User: A tryptophan sits on a helix at this site of the ClpX-type ZB domain-containing protein from Nocardioides, and I have a 92-residue minibinder to go with it.

Target: MDLDPSLKFCSFCGDEGRADPPLFGGLGAFICGTCVADFGAALSGDRELRSPPWERMSDPELLGHLWSIQQSAFQAEEFLVEWVDLARSRKLSWTSIGQALGIPRREAQERFSTGAR

Starting binder: DEHERRLNLAIIENGDKNVALGERFAELLRKGKAKSEREARRIRKNALEEFGQAARIYKSISQTSGDPEVAQLAKEKLQIAEKGLSEVNALN

A model of the two together, with the target as the first chain:
């Protein structure tokens, strides 16, 4: 019944987040428990490192992965927008935000403004 | 051919994921789950972006597929995405 207001996806496998267990977040990325366990097993030597999967990936699978990669990029952009909104709520200027991002003030304001000053 | 058909069906499936996301964002708006006006505007924007992307995908396949069944499927799904856009725009 309950819908999550903030839809998130694992940045490593593309699986959709759930309330239990949740995704684990970082700066612009999320990881699910399955991916954590898989990487842990690989690091401990319990699993052999696999060859890159794209070498044997079918063209349809590749196109589906492009979609998933794009969703990860959208997630990262949403994080940046939220953090810029936080900066604005603390009265940091568009000039300071632009300098932090290495872009001109005008570009920062155009990219991140939601219409209100 | 069969390769083209498989590619186009995979692309349509990508659009289906966009429709599903758009529907979830729209439901959040209908149930008043946004915690602020800013969050409501963000959810609305996300819903429109998802349905819009689905519509672009379906329209492209409907116009370019050499397989009549695939083209027709894309046309039908385009109507679903366009309905989603219309419904979100009406939620104000």
């Amino acid at each position: 019944m309950d819908l999550d207001p903030s839809l998130k996806f694992c940045s490593f496998c593309g699986d959709e987040g759930r309330a239990d267990p949740p995704l684990f977040g970082g700066l612009g990325a999320f990881i699910c428990g399955t991916c954590v366990a898989d990487f842990g097993a690989a690091l401990s030597g319990d699993r052999e490192l696999r060859s890159p999967p794209w070498e044997r990936m079918s063209d349809p699978e590749l196109l589906g992965h492009l979609w998933s990669i794009q969703q990860s990029a959208f997630q990262a952009e949403e994080f940046l927008v939220e953090w810029v909104d936080l900066a604005r709520s603390r009265k940091l200027s568009w000039t300071s935000i632009g300098q932090a991002l290495g872009i001109p003030r005008r570009e920062a304001q155009e990219r991140f403004s939601t219409g209100a000053r | 051919d069969e390769h083209e058909r498989r590619l186009n069906l995979a692309i349509i499936e990508n659009g289906d994921k966009n429709v599903a996301l758009g529907e979830r964002f729209a439901e959040l708006l209908r149930k008043g789950k946004a915690k602020s006006e800013r969050e409501a505007r963000r959810i609305r924007k996300n819903a429109l972006e998802e349905f819009g992307q689905a519509a672009r995908i379906y329209k492209s396949i409907s116009q370019t597929s050499g397989d009549p069944e695939v083209a027709q499927l894309a046309k039908e799904k385009l109507q679903i995405a366009e309905k989603g856009l219309s419904e979100v725009n009406a939620l104000n």

How do they meet?

Advisor: The binder's first helix runs from target D59, P60 and L63, past that tryptophan, W67, to target L7 and L3 near the N-terminus. Its second helix reaches target E78. All structures and binding effects here are calculated, with none measured.

User: What does H3I+K33R do to the binder?

Advisor: It is predicted to bind worse. H3, on the first helix, hydrogen-bonds to target D59, which isoleucine's side chain cannot do, while loop residue K33 only grazes target D2 and P5. Losing that bond is a plausible cause, but the mutant's placement is uncertain.

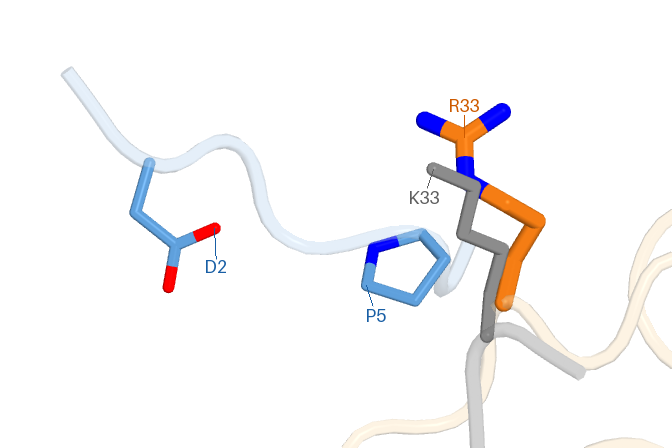
K33R near target D2 and P5, with the old side chain gray, the new one orange and target residues blue. In every panel, a dashed line is a polar contact in that particular model; the text follows the consensus of the predictions, so the two can differ.

User: And A10T+R24N?

Advisor: The modelled interface deteriorates, with no reliable arrangement emerging. In the first helix, A10 rests against target P60, and R24 lies along target L7 and forms a salt bridge with target E16. Threonine may crowd the proline, and asparagine lacks arginine's reach and charge.

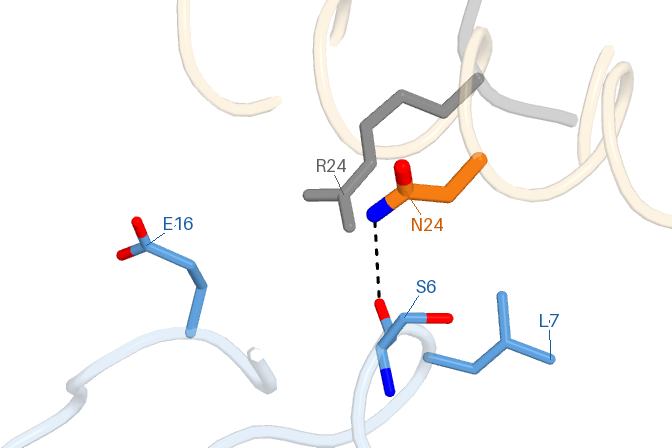
R24N with target S6, L7 and E16.

User: How does E27Y+L28I fare?

Advisor: Predicted binding is about unchanged, so the parent sequence stays. Both original residues touch target L3 from late in the first helix, and L28 also meets target D4 and P5. The replacements could offer nonpolar contact, but their positions are too uncertain to tell.

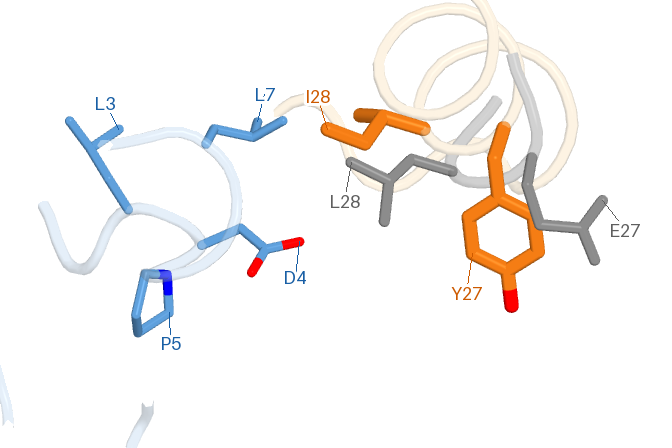
L28I+E27Y with target L3, D4, P5 and L7.

User: What about R24I+R42L?

Advisor: This is a poorer predicted binder. R24 pairs with target E16, and R42, on the second helix, with target E78. The mutant cannot be placed confidently, but hydrocarbon side chains can form neither salt bridge, which may explain the decline.

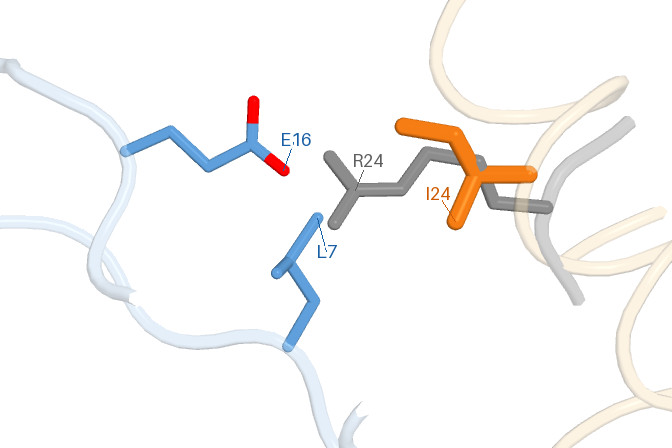
R24I with target L7 and E16.

User: And R24K+L28I?

Advisor: This mutant is predicted to bind better and becomes the parent sequence. K24 keeps the contact with target L7 and the salt bridge to E16, and adds a hydrogen bond to target S6. I28 retains only target L3, while binder L21 now reaches target L7 too. Lysine's extra bond is an attractive explanation, though neither mutation appears alone.

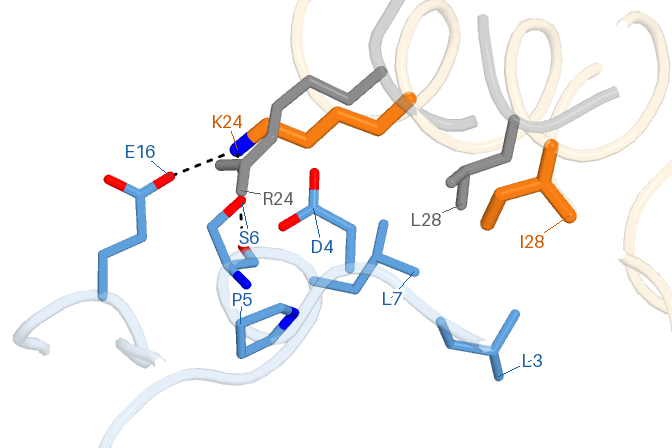
R24K+L28I with target L3, D4, P5, S6, L7 and E16.

User: What happens with A10L+F25L?

Advisor: The modelled interface deteriorates sharply, leaving no dependable pose. Leucine may be too bulky where A10 meets target P60. At position 25, also in the first helix, it removes the aromatic ring that lies against target L7.

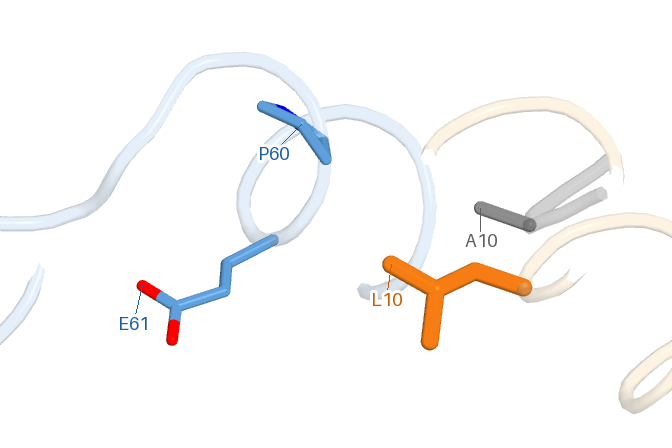
A10L with target P60 and E61.

User: How about R6E+K45P?

Advisor: It is predicted to bind worse. In the first helix, E6 leans on target P60, which R6 only brushes, and binder R41 gains a salt bridge to target D85. However, K24 loses target S6, I28 loses target L3, and L21 loses target L7. Position 45 makes no lasting contact either way, but proline could distort the second helix and shift the binder.

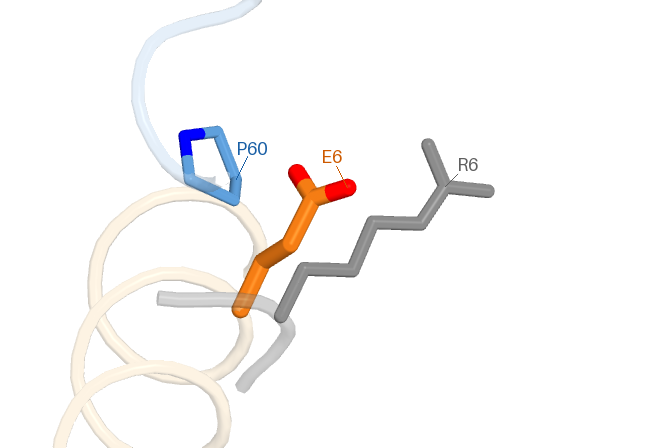
R6E beside target P60.

User: And E39L+E50N?

Advisor: Predicted binding holds about level, and the parent sequence stays. Both are second-helix positions: E39 just skims target L3, and E50, L39 and N50 have no persistent partner. Binder R41 gains contact with target A116 and binder Q53 bonds to target Q70, without evident benefit.

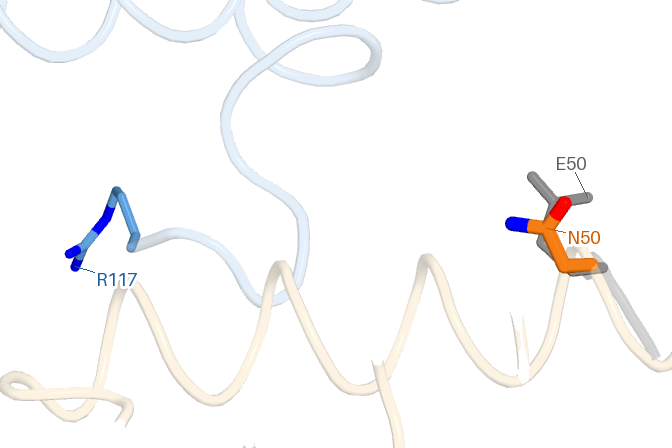
E50N with target R117.

User: What does N14D+N46Y give?

Advisor: A much poorer predicted binder, with no trustworthy placement. N14, midway along the first helix, hydrogen-bonds to the backbone of target L63, lies against W67 and bonds to it through its own backbone. Aspartate lacks the amide donor and brings a charge to a largely nonpolar patch. Tyrosine could also crowd target F74, which N46 touches from the second helix.

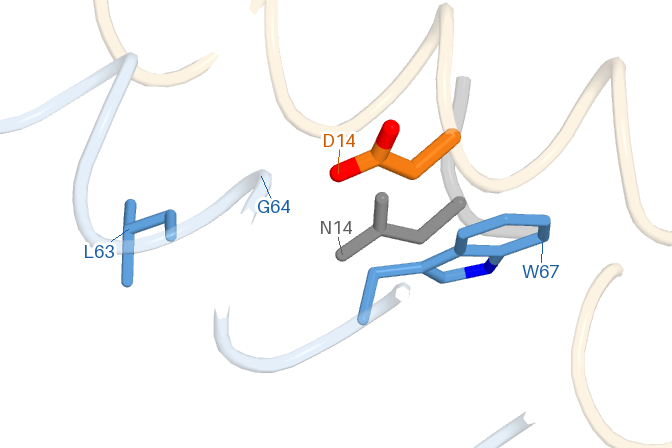
N14D with target L63, G64 and W67.

User: And L21I+I28L?

Advisor: It is predicted to bind far worse, and its pose is unresolved. L21, in the first helix, sits among target L7, F9 and W67, where isoleucine's branching near the backbone may fit badly. I28L restores the starting residue beside target L3, which makes L21I the likelier culprit, though it is not isolated.

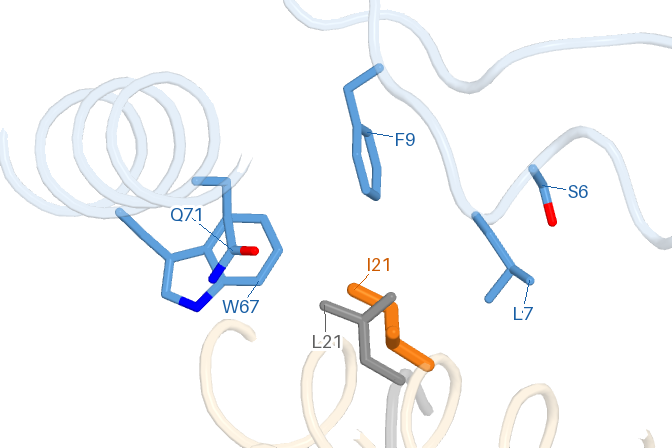
L21I with target S6, L7, F9, W67 and Q71.

User: What about N18D+F25V?

Advisor: The modelled interface deteriorates greatly, and the binder finds no convincing position. N18, in the first helix, touches and hydrogen-bonds to target W67. Aspartate can accept a hydrogen bond, but its charge may be costly to bury. Valine, meanwhile, may fall short of target L7, which F25 reaches.

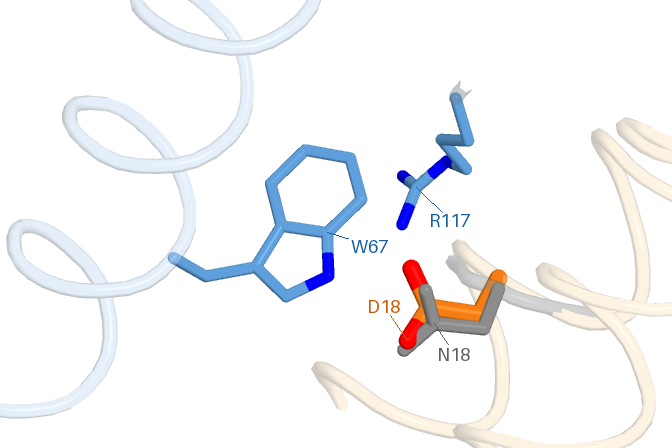
N18D laid onto the earlier design's pose, with target W67 and R117.

User: How does I11V+F25Y do?

Advisor: The modelled interface improves, making this the parent sequence. In the first helix, V11 only brushes target L63, which I11 presses against. Y25 keeps an aromatic ring on target L7, and binder N46 gains a hydrogen bond to target E78. That bond may help, but the contacts at the mutated positions do not explain the gain.

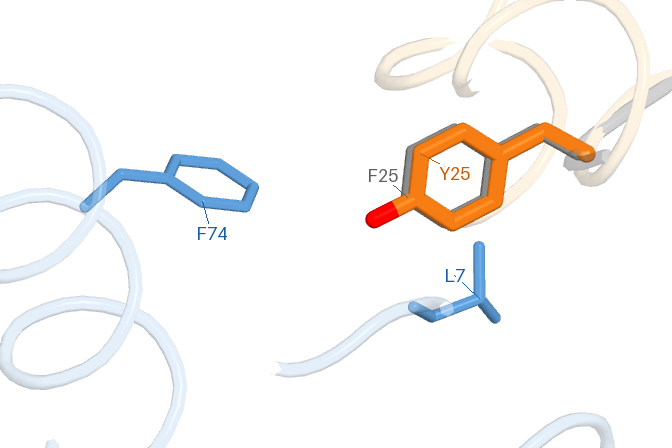
F25Y with target L7 and F74.

User: And V11H+K24E?

Advisor: This one is predicted to bind much worse, with no credible pose. K24 bonds to the side chain and backbone of target S6 and pairs with E16, so glutamate would probably replace attraction with repulsion. Histidine also puts a larger, polar ring where V11 skims target L63.

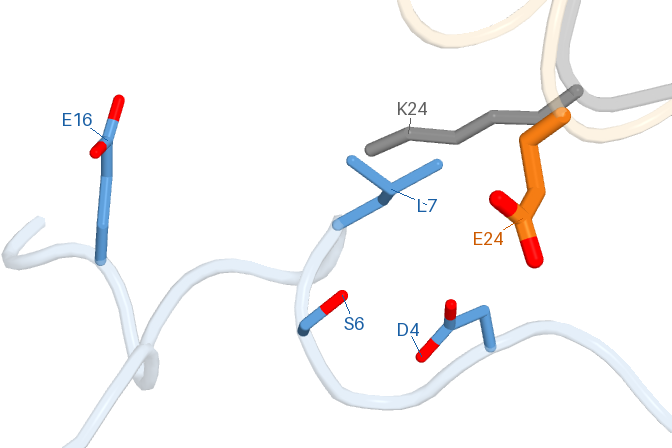
K24E with target D4, S6, L7 and E16.

User: What about K24L+R41V?

Advisor: It is a far poorer predicted binder. L24 touches target D4 and L7 but gives up the bonds to S6 and the salt bridge to E16. On the second helix, V41 loses R41's contact with target T114. Nonpolar contact seems not to replace lysine's polar interactions, though both mutations may contribute.

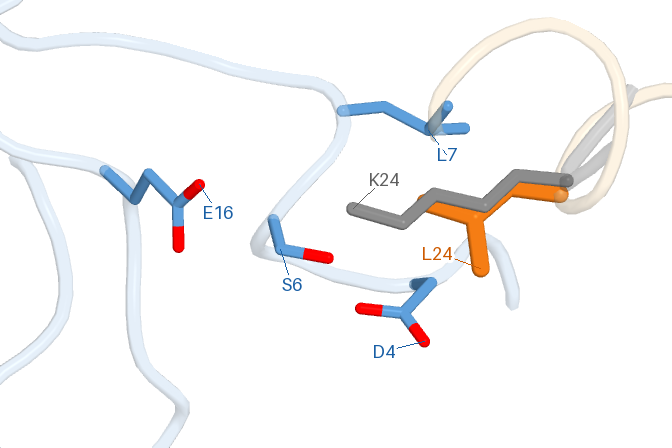
K24L with target D4, S6, L7 and E16.

User: And K24H+R38S?

Advisor: The modelled interface deteriorates markedly. H24, shorter and mostly uncharged, keeps only target L7. R38, on the second helix, forms a salt bridge with target D85 and hydrogen bonds with T114 and the F112 backbone, all of which serine loses. Binder I28 also lets go of target L3, and binder N46 of target F74 and E78, so the damage is widespread.

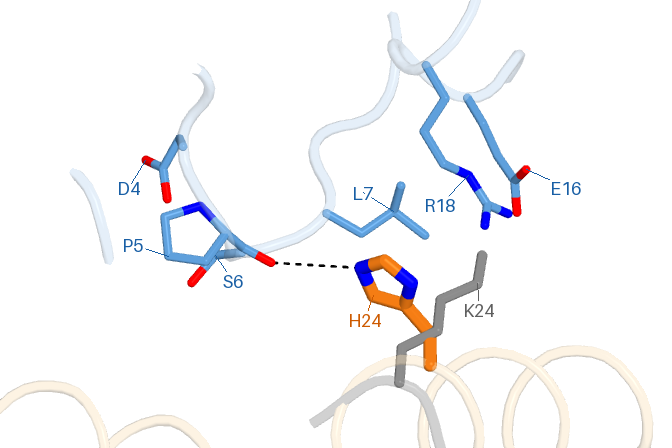
K24H with target D4, P5, S6, L7, E16 and R18.

User: What does N18S+E49R do?

Advisor: This is a better predicted binder, and it takes over as the parent sequence. The small, neutral S18 keeps the hydrogen bond to target W67, though not the packing. On the second helix, E49 only grazes target F74 and R117, whereas R49 lies against F74, a ring that suits arginine's long chain and flat, charged tip. Binder N46 loses F74, but binder E50 and Q53 gain hydrogen bonds to target Q71 and Q70, respectively. A better-seated second helix may account for the improvement.

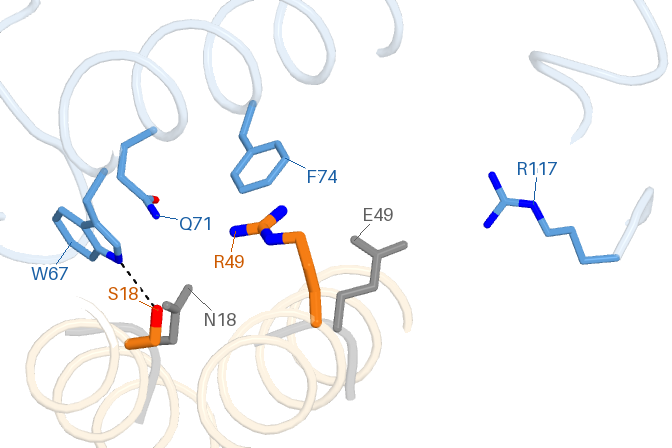
E49R+N18S with target W67, Q71, F74 and R117.

User: How about N14Q+K35E?

Advisor: It is predicted to bind far worse. Q14 preserves N14's contacts with target L63 and W67 and adds G64, while binder Q53 gains target F74. However, binder L21 slips off W67, and E35, in the loop, loses K35's salt bridge to target D2. The charge reversal, or displacement by the longer glutamine, could be responsible.

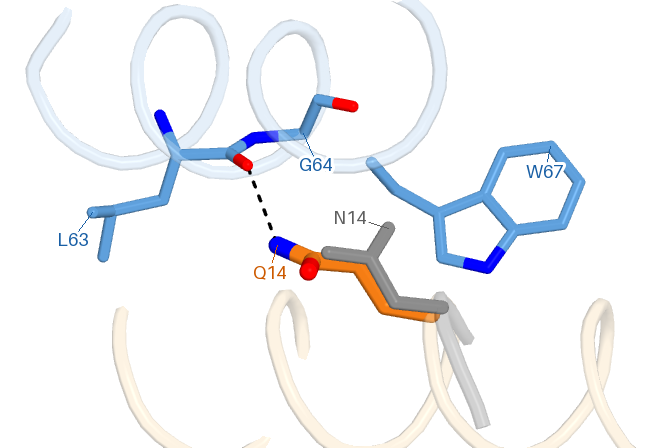
N14Q with target L63, G64 and W67.

User: And L7W+R42E?

Advisor: The result is a much poorer predicted binder. In the first helix, binder W7 touches target D59, P60 and L63 as leucine does, and V11 settles against L63. Yet binder H3 loses target D59 and binder L21 loses W67, suggesting that the bulky ring shifts the helix. E42 also forfeits the salt bridge to target E78 and shares its charge.

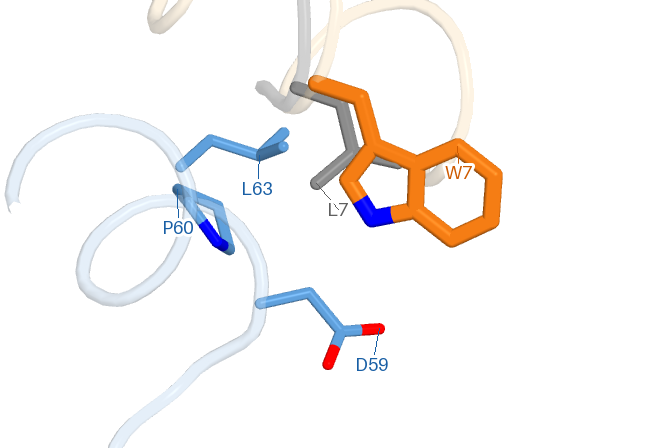
L7W with target D59, P60 and L63.

User: Which design comes out best overall?

Advisor: The one carrying I11V+N18S+R24K+F25Y+L28I+E49R. It is predicted to bind far better than the start, with a confidently modelled interface, although binder K45 sits near the like-charged target R117.

Final binder: DEHERRLNLAVIENGDKSVALGEKYAEILRKGKAKSEREARRIRKNALREFGQAARIYKSISQTSGDPEVAQLAKEKLQIAEKGLSEVNALN

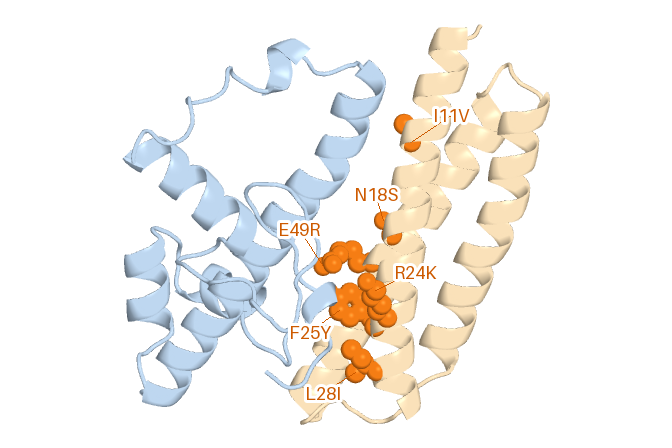
The whole final complex, target pale blue and binder pale orange, with side chains that differ from the start as orange spheres.

User: So what does this target want from a binder?

Advisor: The predictions favor a closely fitted first helix, though paired mutations make each preference an inference. Around target W67, that means asparagine at binder position 14, a small neutral hydrogen-bonding residue at 18, and leucine at 21. Target D59, P60 and L63 suit binder H3, L7 and a small A10. Near the target's N-terminus, lysine at 24 serves S6 and E16, an aromatic ring at 25 covers L7, and isoleucine at 28 meets L3.

Beyond that helix, the models favor positive side chains at binder positions 35, 38 and 42 for target D2, D85 and E78. They also favor arginine at 49 against target F74, and polar partners at 50 and 53 for target Q71 and Q70. They argue against extra bulk at 7 or 10, acidic residues at 14 or 18, proline within the second helix, and removing or reversing the positive charges that face the target's acidic residues.